The starting design is a nanobody (VHH) modelled against the Lj965 prophage protein from Lactobacillaceae.

Target sequence: MDKLQLTDKQAHTLIHCLKNVLDTHSKTLSNGDRGKFTLESTRVENVPQYFQVDYMYDVDDIHINLMDLKTHHTLIRINLDTKFHNNSDGKVRGHRVEVFSVAEFEAKHDSFTHIKAYPFPYDGLNDTNDFLEAMQELLDYTNVHKQNRINIVIASDLDI

Starting design: QLQLVETGGGLVKPGGSLRLSCVVSGFTSSDATDAWVRQAPGKELEWVSSIILDKGLTYYEDSVKGRFTISTDNAKNTLYLQMSSLKPEDTAVYYCARYPNDFLKDGEHHWGQGTQVTVSS

Here is the predicted structure of the unmutated complex.
Amino acid sequence: MDKLQLTDKQAHTLIHCLKNVLDTHSKTLSNGDRGKFTLESTRVENVPQYFQVDYMYDVDDIHINLMDLKTHHTLIRINLDTKFHNNSDGKVRGHRVEVFSVAEFEAKHDSFTHIKAYPFPYDGLNDTNDFLEAMQELLDYTNVHKQNRINIVIASDLDI
Amino acid sequence: QLQLVETGGGLVKPGGSLRLSCVVSGFTSSDATDAWVRQAPGKELEWVSSIILDKGLTYYEDSVKGRFTISTDNAKNTLYLQMSSLKPEDTAVYYCARYPNDFLKDGEHHWGQGTQVTVSS
């Protein structure tokens, strides 16, 4: 796709709109595990809109992504690793938040990059080294009401 | 080597029906979302409909809801768009697309070359 199907204002609305978990999600995570779950929101005319949260859990390598399933644009991503992201105007190293950006898409001219990286803290989103805390930060920031439908446990925490 | 090929476009009178097909070759994973997107002459790309393959969830642009139906035949790796009650404003090139639901695959969106739909009296 050579053109974005969202404006920054629309992406901001999608990031912060009230979302509910579509299906109960339960997962016990070991290092290198991945998972995903689907979110639903209503629009002004009560038409559902769907999102996907994808995540990857590993020691010092945590990624959590929110995507709009209508346009398949990434809205916001948490990366907790030691790598970096090449923005059009510089690098952001280490823990970072990547957020939908029309300006970055236009500056990159690669027809697909539509996220810009920022260091923590970002707009009230706080840094952490813990997967469950990072997930909670993302879900709170993106206005997801869990209602006990997201049950993720880290396998090492279950050792007796 | 993911490839998408659309067929079924053509000329139809207002109120008529067409069924578009999109044959997808390559991977057969249900970890994807398939979509139809259209472009009218001189206009921007417009999303039409999507299906989330592993959930079977469908959704539609407001202007086509109730007239268009998206579906798949997983055995044939084929995406369909059944269009009915066609209007002149539905005239466009229709593209099918497949989006991997995996953010780690730096997902290039996969598109077909398009099929022309023309609705005129």

The binder lies across the target's strands and neighbouring loops. Its CDR1 meets target Lys36 and His72, CDR2 covers target Tyr50 and Leu69, and CDR3 reaches target Arg34, Met56 and Arg77. The framework adds contacts with target Lys3 and Lys70. Numbering runs sequentially along each chain, without an antibody scheme.

Every structure and every effect on binding here is a model's prediction, not a measurement. Each round edits the template, meaning the best binder so far.

## Round 1: positions 57 and 59

Binder Leu57 and Tyr59 both rest on target Tyr50. Tyr59 also touches target Lys70 and hydrogen bonds to the backbone of Leu69 and Lys70. What do Leu57→Met and Tyr59→Asp do?

Result: The pair comes out behind in the prediction, and the model cannot place the binder reliably. Putting a short acid on a largely nonpolar patch may be costly, though the two edits are not separated. The template stays.

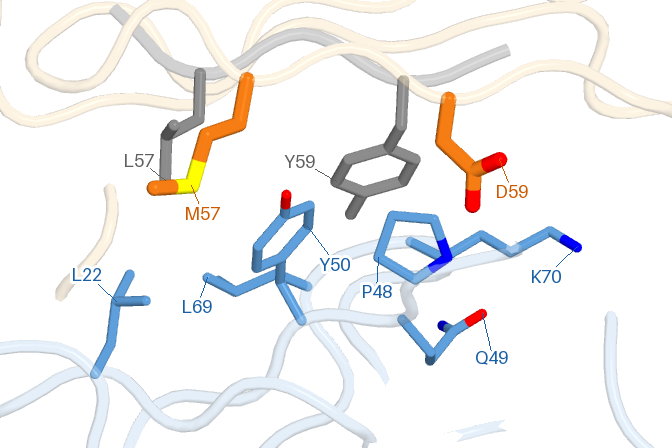
Tyr59→Asp and Leu57→Met near target Tyr50, Leu69 and Lys70, with old side chains gray, new ones orange and target residues blue. Only one of the repeated predictions is pictured each time, with dashes for its possible hydrogen bonds; the text goes by what most predictions agree on, which may be fewer bonds.

## Round 2: position 104

In CDR3, binder Leu104 lies against target Met56. How does Leu104→Lys fare?

Result: The edit is predicted to be damaging and gives no dependable pose. A charged amine is probably a poor partner for the greasy methionine.

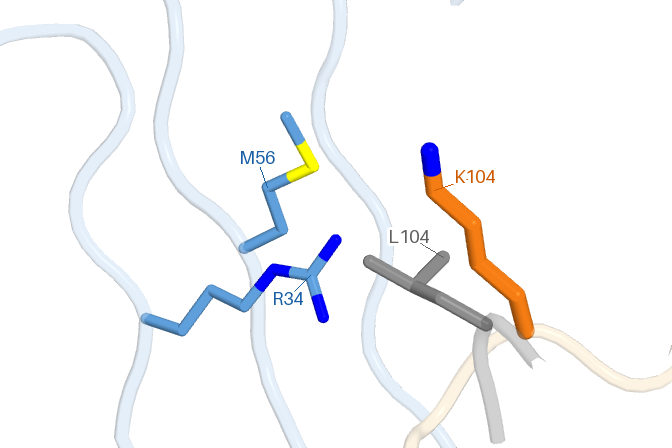
Leu104→Lys beside target Arg34 and Met56.

## Round 3: positions 33 and 52

Binder Thr33 in CDR1 touches target His72, while Ile52 in CDR2 meets target Tyr50 and Leu69. What follows from Thr33→Val with Ile52→Val?

Result: This variant scores below the template, with its placement uncertain. It loses a hydroxyl at one site and some nonpolar reach at the other, and either could be responsible.

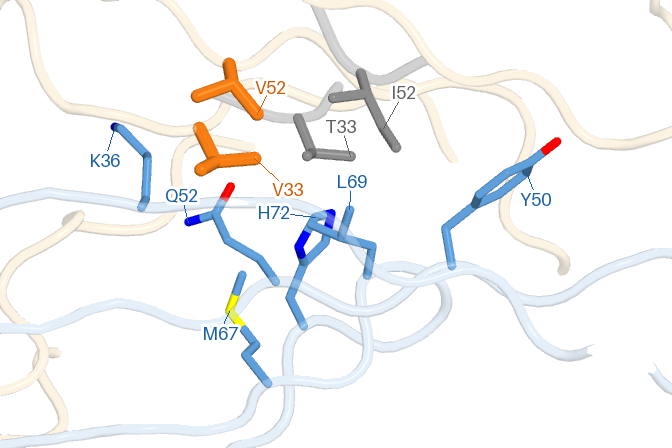
Thr33→Val and Ile52→Val with target Tyr50, Leu69 and His72.

## Round 4: position 54

Binder Asp54, in CDR2, has no consistent contact with the target. Does Asp54→Tyr make a difference?

Result: The design is less likely to bind, by the model, and no clear pose emerges. The contacts do not explain why.

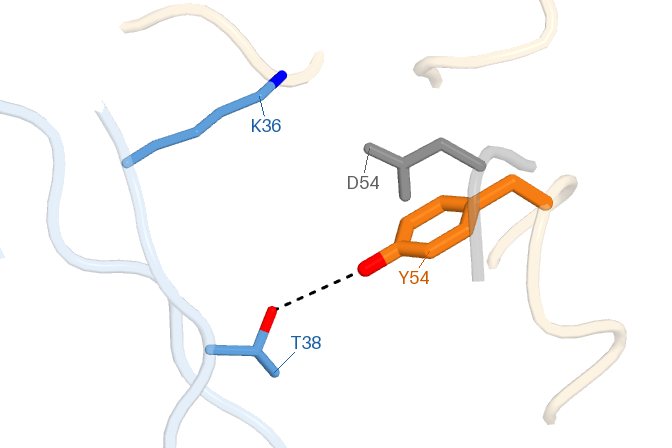
Binder Asp54→Tyr near target Lys36 and Thr38.

## Round 5: position 99

Binder Tyr99 in CDR3 leans on target His72. What is the effect of Tyr99→Gly?

Result: The edit is expected to hurt, and the complex becomes uncertain. Glycine has no ring to offer the histidine and may also loosen the loop.

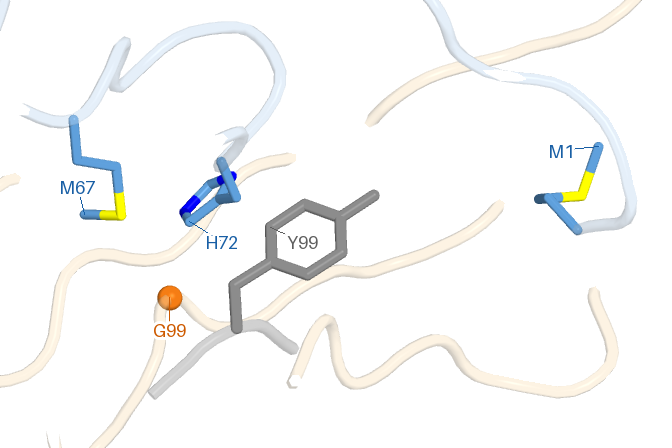
Tyr99→Gly with target Met1, Met67 and His72.

## Round 6: positions 54 and 100

Binder Asp54 lacks a regular partner, and Pro100 in CDR3 only grazes target His72. How does Asp54→Tyr do alongside Pro100→Leu?

Result: The combination scores below the template and lacks a reliable pose. The tyrosine was already unfavorable alone, so any cost of losing proline's rigidity remains unknown.

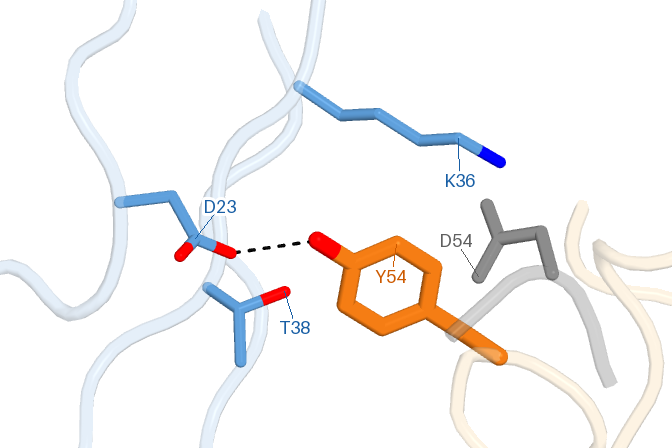
Binder Asp54→Tyr near target Asp23, Lys36 and Thr38.

## Round 7: position 31

Binder Asp31 in CDR1 forms a salt bridge with target Lys36. What happens with Asp31→Gln?

Result: The prediction puts this edit behind, without settling on a binding mode. Glutamine can hydrogen bond but is neutral, so the missing charge is the likely cause.

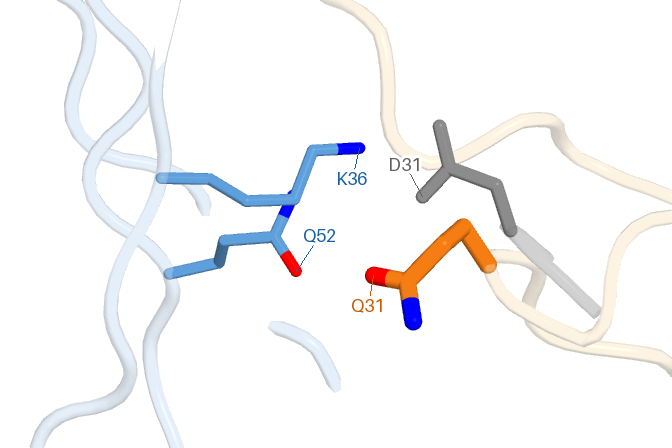
Asp31→Gln beside target Lys36 and Gln52.

## Round 8: position 31 again

The template still pairs its Asp31 with target Lys36. How does Asp31→Tyr compare?

Result: Tyrosine is also predicted to be damaging, again with no trustworthy pose. Two quite different neutral residues now fall behind, which suggests that the lysine favors an acidic partner.

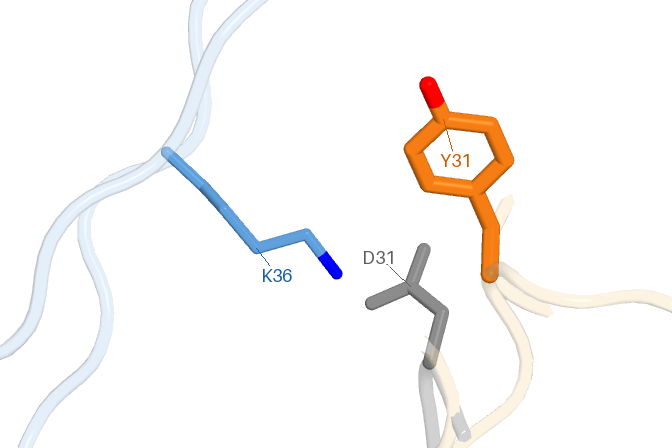
Asp31→Tyr beside target Lys36.

## Round 9: positions 55 and 104

Binder Lys55 in CDR2 makes a salt bridge with target Asp23 and lies along Thr38, while binder Leu104 touches target Met56. What do Lys55→Ser and Leu104→Phe bring?

Result: By the model, binding becomes less likely and the binder's position is unclear. Serine cannot keep the salt bridge and phenylalanine may fit poorly, but neither edit is tested alone.

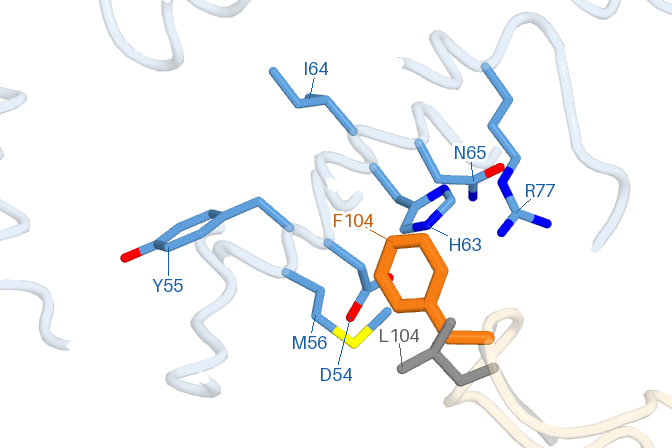
Leu104→Phe among target Met56, His63, Asn65 and Arg77.

## Round 10: positions 54 and 102

Binder Asp102 in CDR3 forms a salt bridge with target Arg34, whereas binder Asp54 holds no lasting contact. What comes of Asp54→Trp with Asp102→Tyr?

Result: The pair scores far below the template, and no convincing complex forms in the model. Losing the bridge to arginine plausibly contributes, although the tryptophan may share the blame.

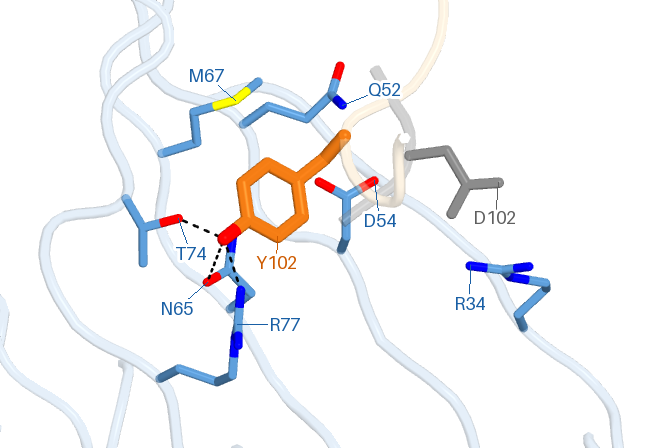
Asp102→Tyr with target Arg34, Gln52, Asp54 and Arg77.

## Round 11: positions 57 and 99

Binder Leu57 sits on target Tyr50, and binder Tyr99 on target His72. Where do Leu57→Tyr and Tyr99→Phe leave the design?

Result: They are predicted to be tolerated, scoring about level with the template, and are not carried forward. Tyr57 now touches target Leu22 and hydrogen bonds to Asp23, perhaps offsetting the lost Tyr50 contact. Phe99 still meets target His72, suggesting that the ring matters more than the hydroxyl.

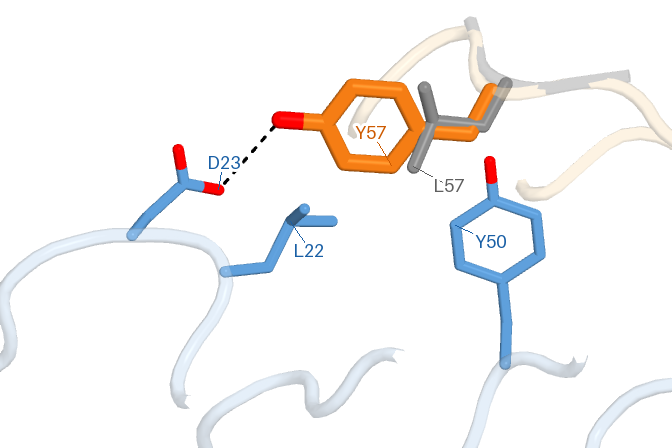
Leu57→Tyr with target Leu22, Asp23 and Tyr50.

## Round 12: position 33

Binder Thr33 rests against target His72. What does Thr33→Tyr change?

Result: The variant comes out about even in the prediction, so the template stays. Tyr33 keeps the histidine contact. Binder Trp47 and Tyr59 gain contacts with target Gln5 and Leu69 respectively, and the backbone of binder Pro100 hydrogen bonds to target His72. Meanwhile, binder Glu44 and Lys55 lose their salt bridges and Ile52 leaves target Tyr50. The gains and losses appear to cancel.

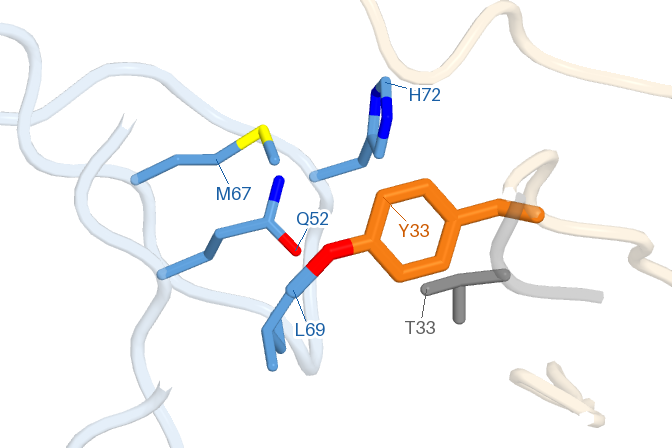
Thr33→Tyr near target Gln52, Met67, Leu69 and His72.

## Round 13: position 106

Binder Asp106, in CDR3, has no consistent contact with the target. Does Asp106→Glu make a difference?

Result: The edit comes out far ahead in the prediction and enters the template. Glu106 hydrogen bonds to target His114 and to both the side chain and backbone of Thr74, and it lies against Phe112. One extra methylene probably brings the same acidic group within reach of these partners. That seems to outweigh binder Ile52 leaving target Leu69 and binder Tyr59 losing its packing with target Lys70.

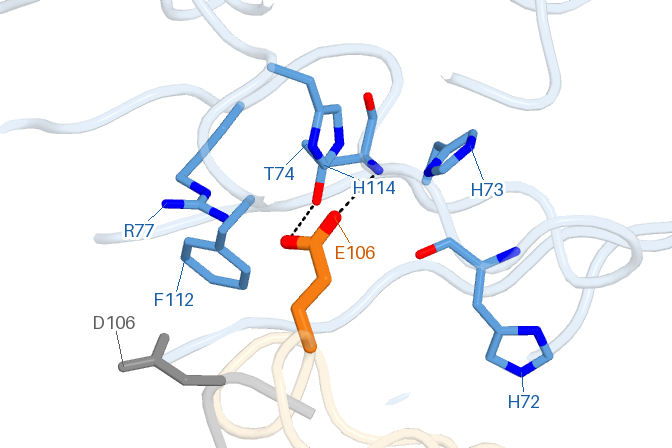
Asp106→Glu with target Thr74, Phe112 and His114, the old binder laid onto the new pose.

## Round 14: positions 34 and 59

Binder Asp34 in CDR1 has no regular target partner. Binder Tyr59 now touches target Tyr50 and hydrogen bonds to the Leu69 backbone. How do Asp34→Met and Tyr59→Trp fare?

Result: The pair scores above the template, and both edits are kept. Trp59 spreads over target Pro48, Tyr50, Leu69 and Lys70. Binder Ile52 regains target Leu69, while binder Glu106 loses its bond to the target Thr74 backbone. The broad indole plausibly suits this nonpolar patch. Met34 makes no lasting target contact but could act within the nanobody, so the credit cannot be assigned.

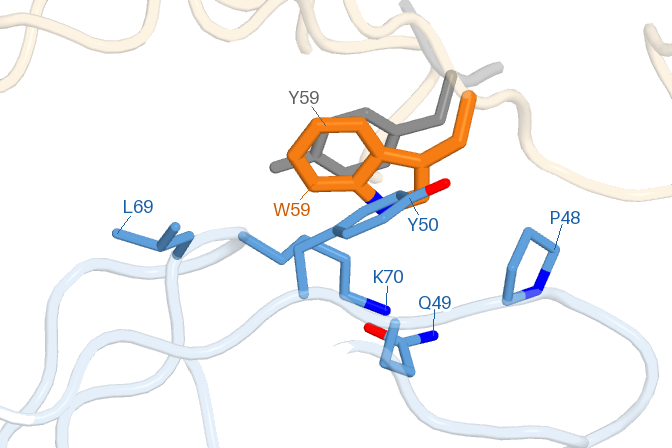
Tyr59→Trp with target Pro48, Tyr50, Leu69 and Lys70.

## Round 15: position 57

Binder Leu57 still lies on target Tyr50. What is the effect of Leu57→Trp?

Result: It is expected to hurt badly and is not kept. Trp57 retains target Tyr50 and adds Leu22 and Thr38, so the contacts alone do not explain the drop. Since tyrosine was tolerated here in an earlier pair, the still larger ring may be too bulky, particularly near binder Trp59.

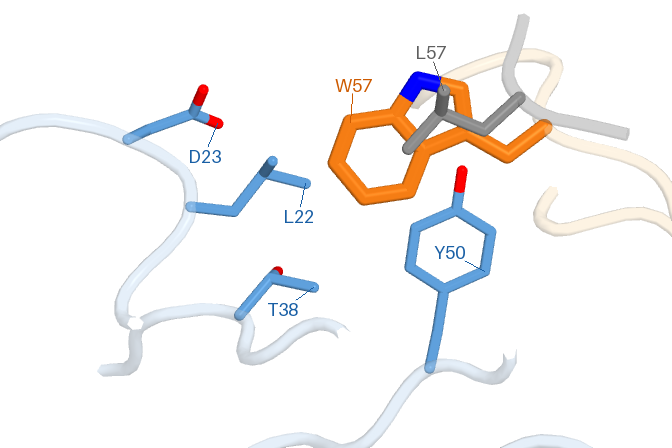
Leu57→Trp among target Leu22, Asp23, Thr38 and Tyr50.

## Round 16: positions 55 and 109

Binder Lys55 pairs with target Asp23 and touches Thr38. In this template, binder His109 in CDR3 rests on target His72. What follows from Lys55→Leu with His109→Leu?

Result: The model finds this variant much less likely to bind, and the template stays. Leu55 only brushes target Thr38 and Leu69, and Leu109 scarcely reaches target Met1. The pose shifts: binder Ile52 leaves target Tyr50, and binder Asn101 loses its backbone hydrogen bonds with target Lys36 and Gln52. New contacts from binder Trp47 to target Gln5 and binder Leu104 to target His63 apparently do not compensate. Either edit could drive the shift.

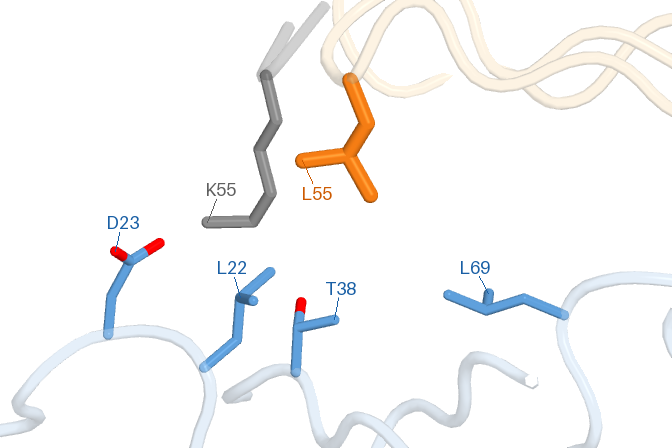
Lys55→Leu near target Asp23, Thr38 and Leu69.

## Round 17: position 109

Binder His109 remains against target His72. How does His109→Glu do on its own?

Result: The edit is predicted to be advantageous and joins the template. Glu109 merely grazes target Met1, but binder Glu106 now nestles against target His73 and His114 and recovers its bond to the Thr74 backbone. The benefit therefore looks indirect, perhaps through better seating of CDR3. The histidine's contact appears dispensable, which casts suspicion on Lys55→Leu in the previous round without isolating it.

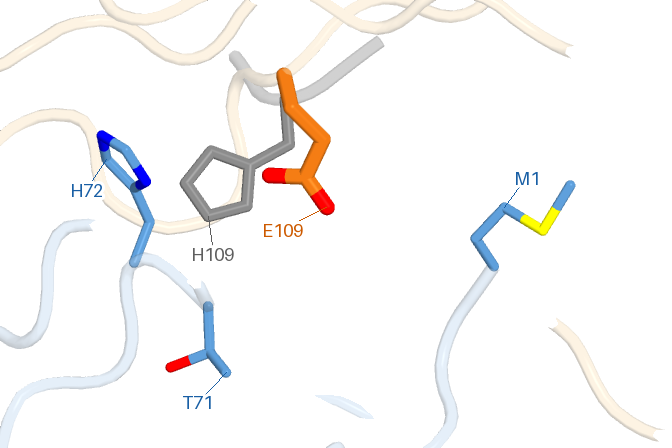
His109→Glu with target Met1, Thr71 and His72.

## The resulting design

The best design overall carries Asp34→Met, Tyr59→Trp, Asp106→Glu and His109→Glu. It comes out far ahead of the start in the prediction, with a confidently modelled interface.

Final design: QLQLVETGGGLVKPGGSLRLSCVVSGFTSSDATMAWVRQAPGKELEWVSSIILDKGLTWYEDSVKGRFTISTDNAKNTLYLQMSSLKPEDTAVYYCARYPNDFLKEGEEHWGQGTQVTVSS

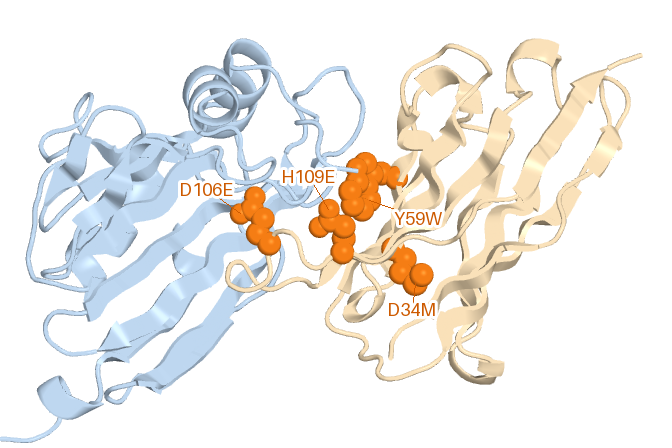
The whole final complex, with the target pale blue, the binder pale orange and side chains that differ from the start as orange spheres.

## What this target wants

The predictions most clearly favor glutamate at binder position 106, long enough to hydrogen bond with target Thr74 and His114. Glutamate also beats histidine at binder position 109. An acid at binder position 31 suits target Lys36. Binder Asp102 opposite target Arg34 and binder Lys55 opposite target Asp23 look worth keeping, although both were changed only in paired edits.

Among the binder's nonpolar contacts, the model favors a broad aromatic at 59, tested together with Met34, alongside Ile52 and Leu57 on the patch around target Tyr50. It also prefers a ring at 99 against target His72 and leucine at 104 against target Met56. Binder Asn101 and Phe103 engage the target's strands but were never varied, while position 33 has room for tyrosine.

The predictions argue against neutralizing binder position 31, removing the ring at 99, or placing lysine at 104, tryptophan at 57 or an aromatic at 54. They favor side chains whose reach and charge match the target residue opposite, and give no general reward for bulk.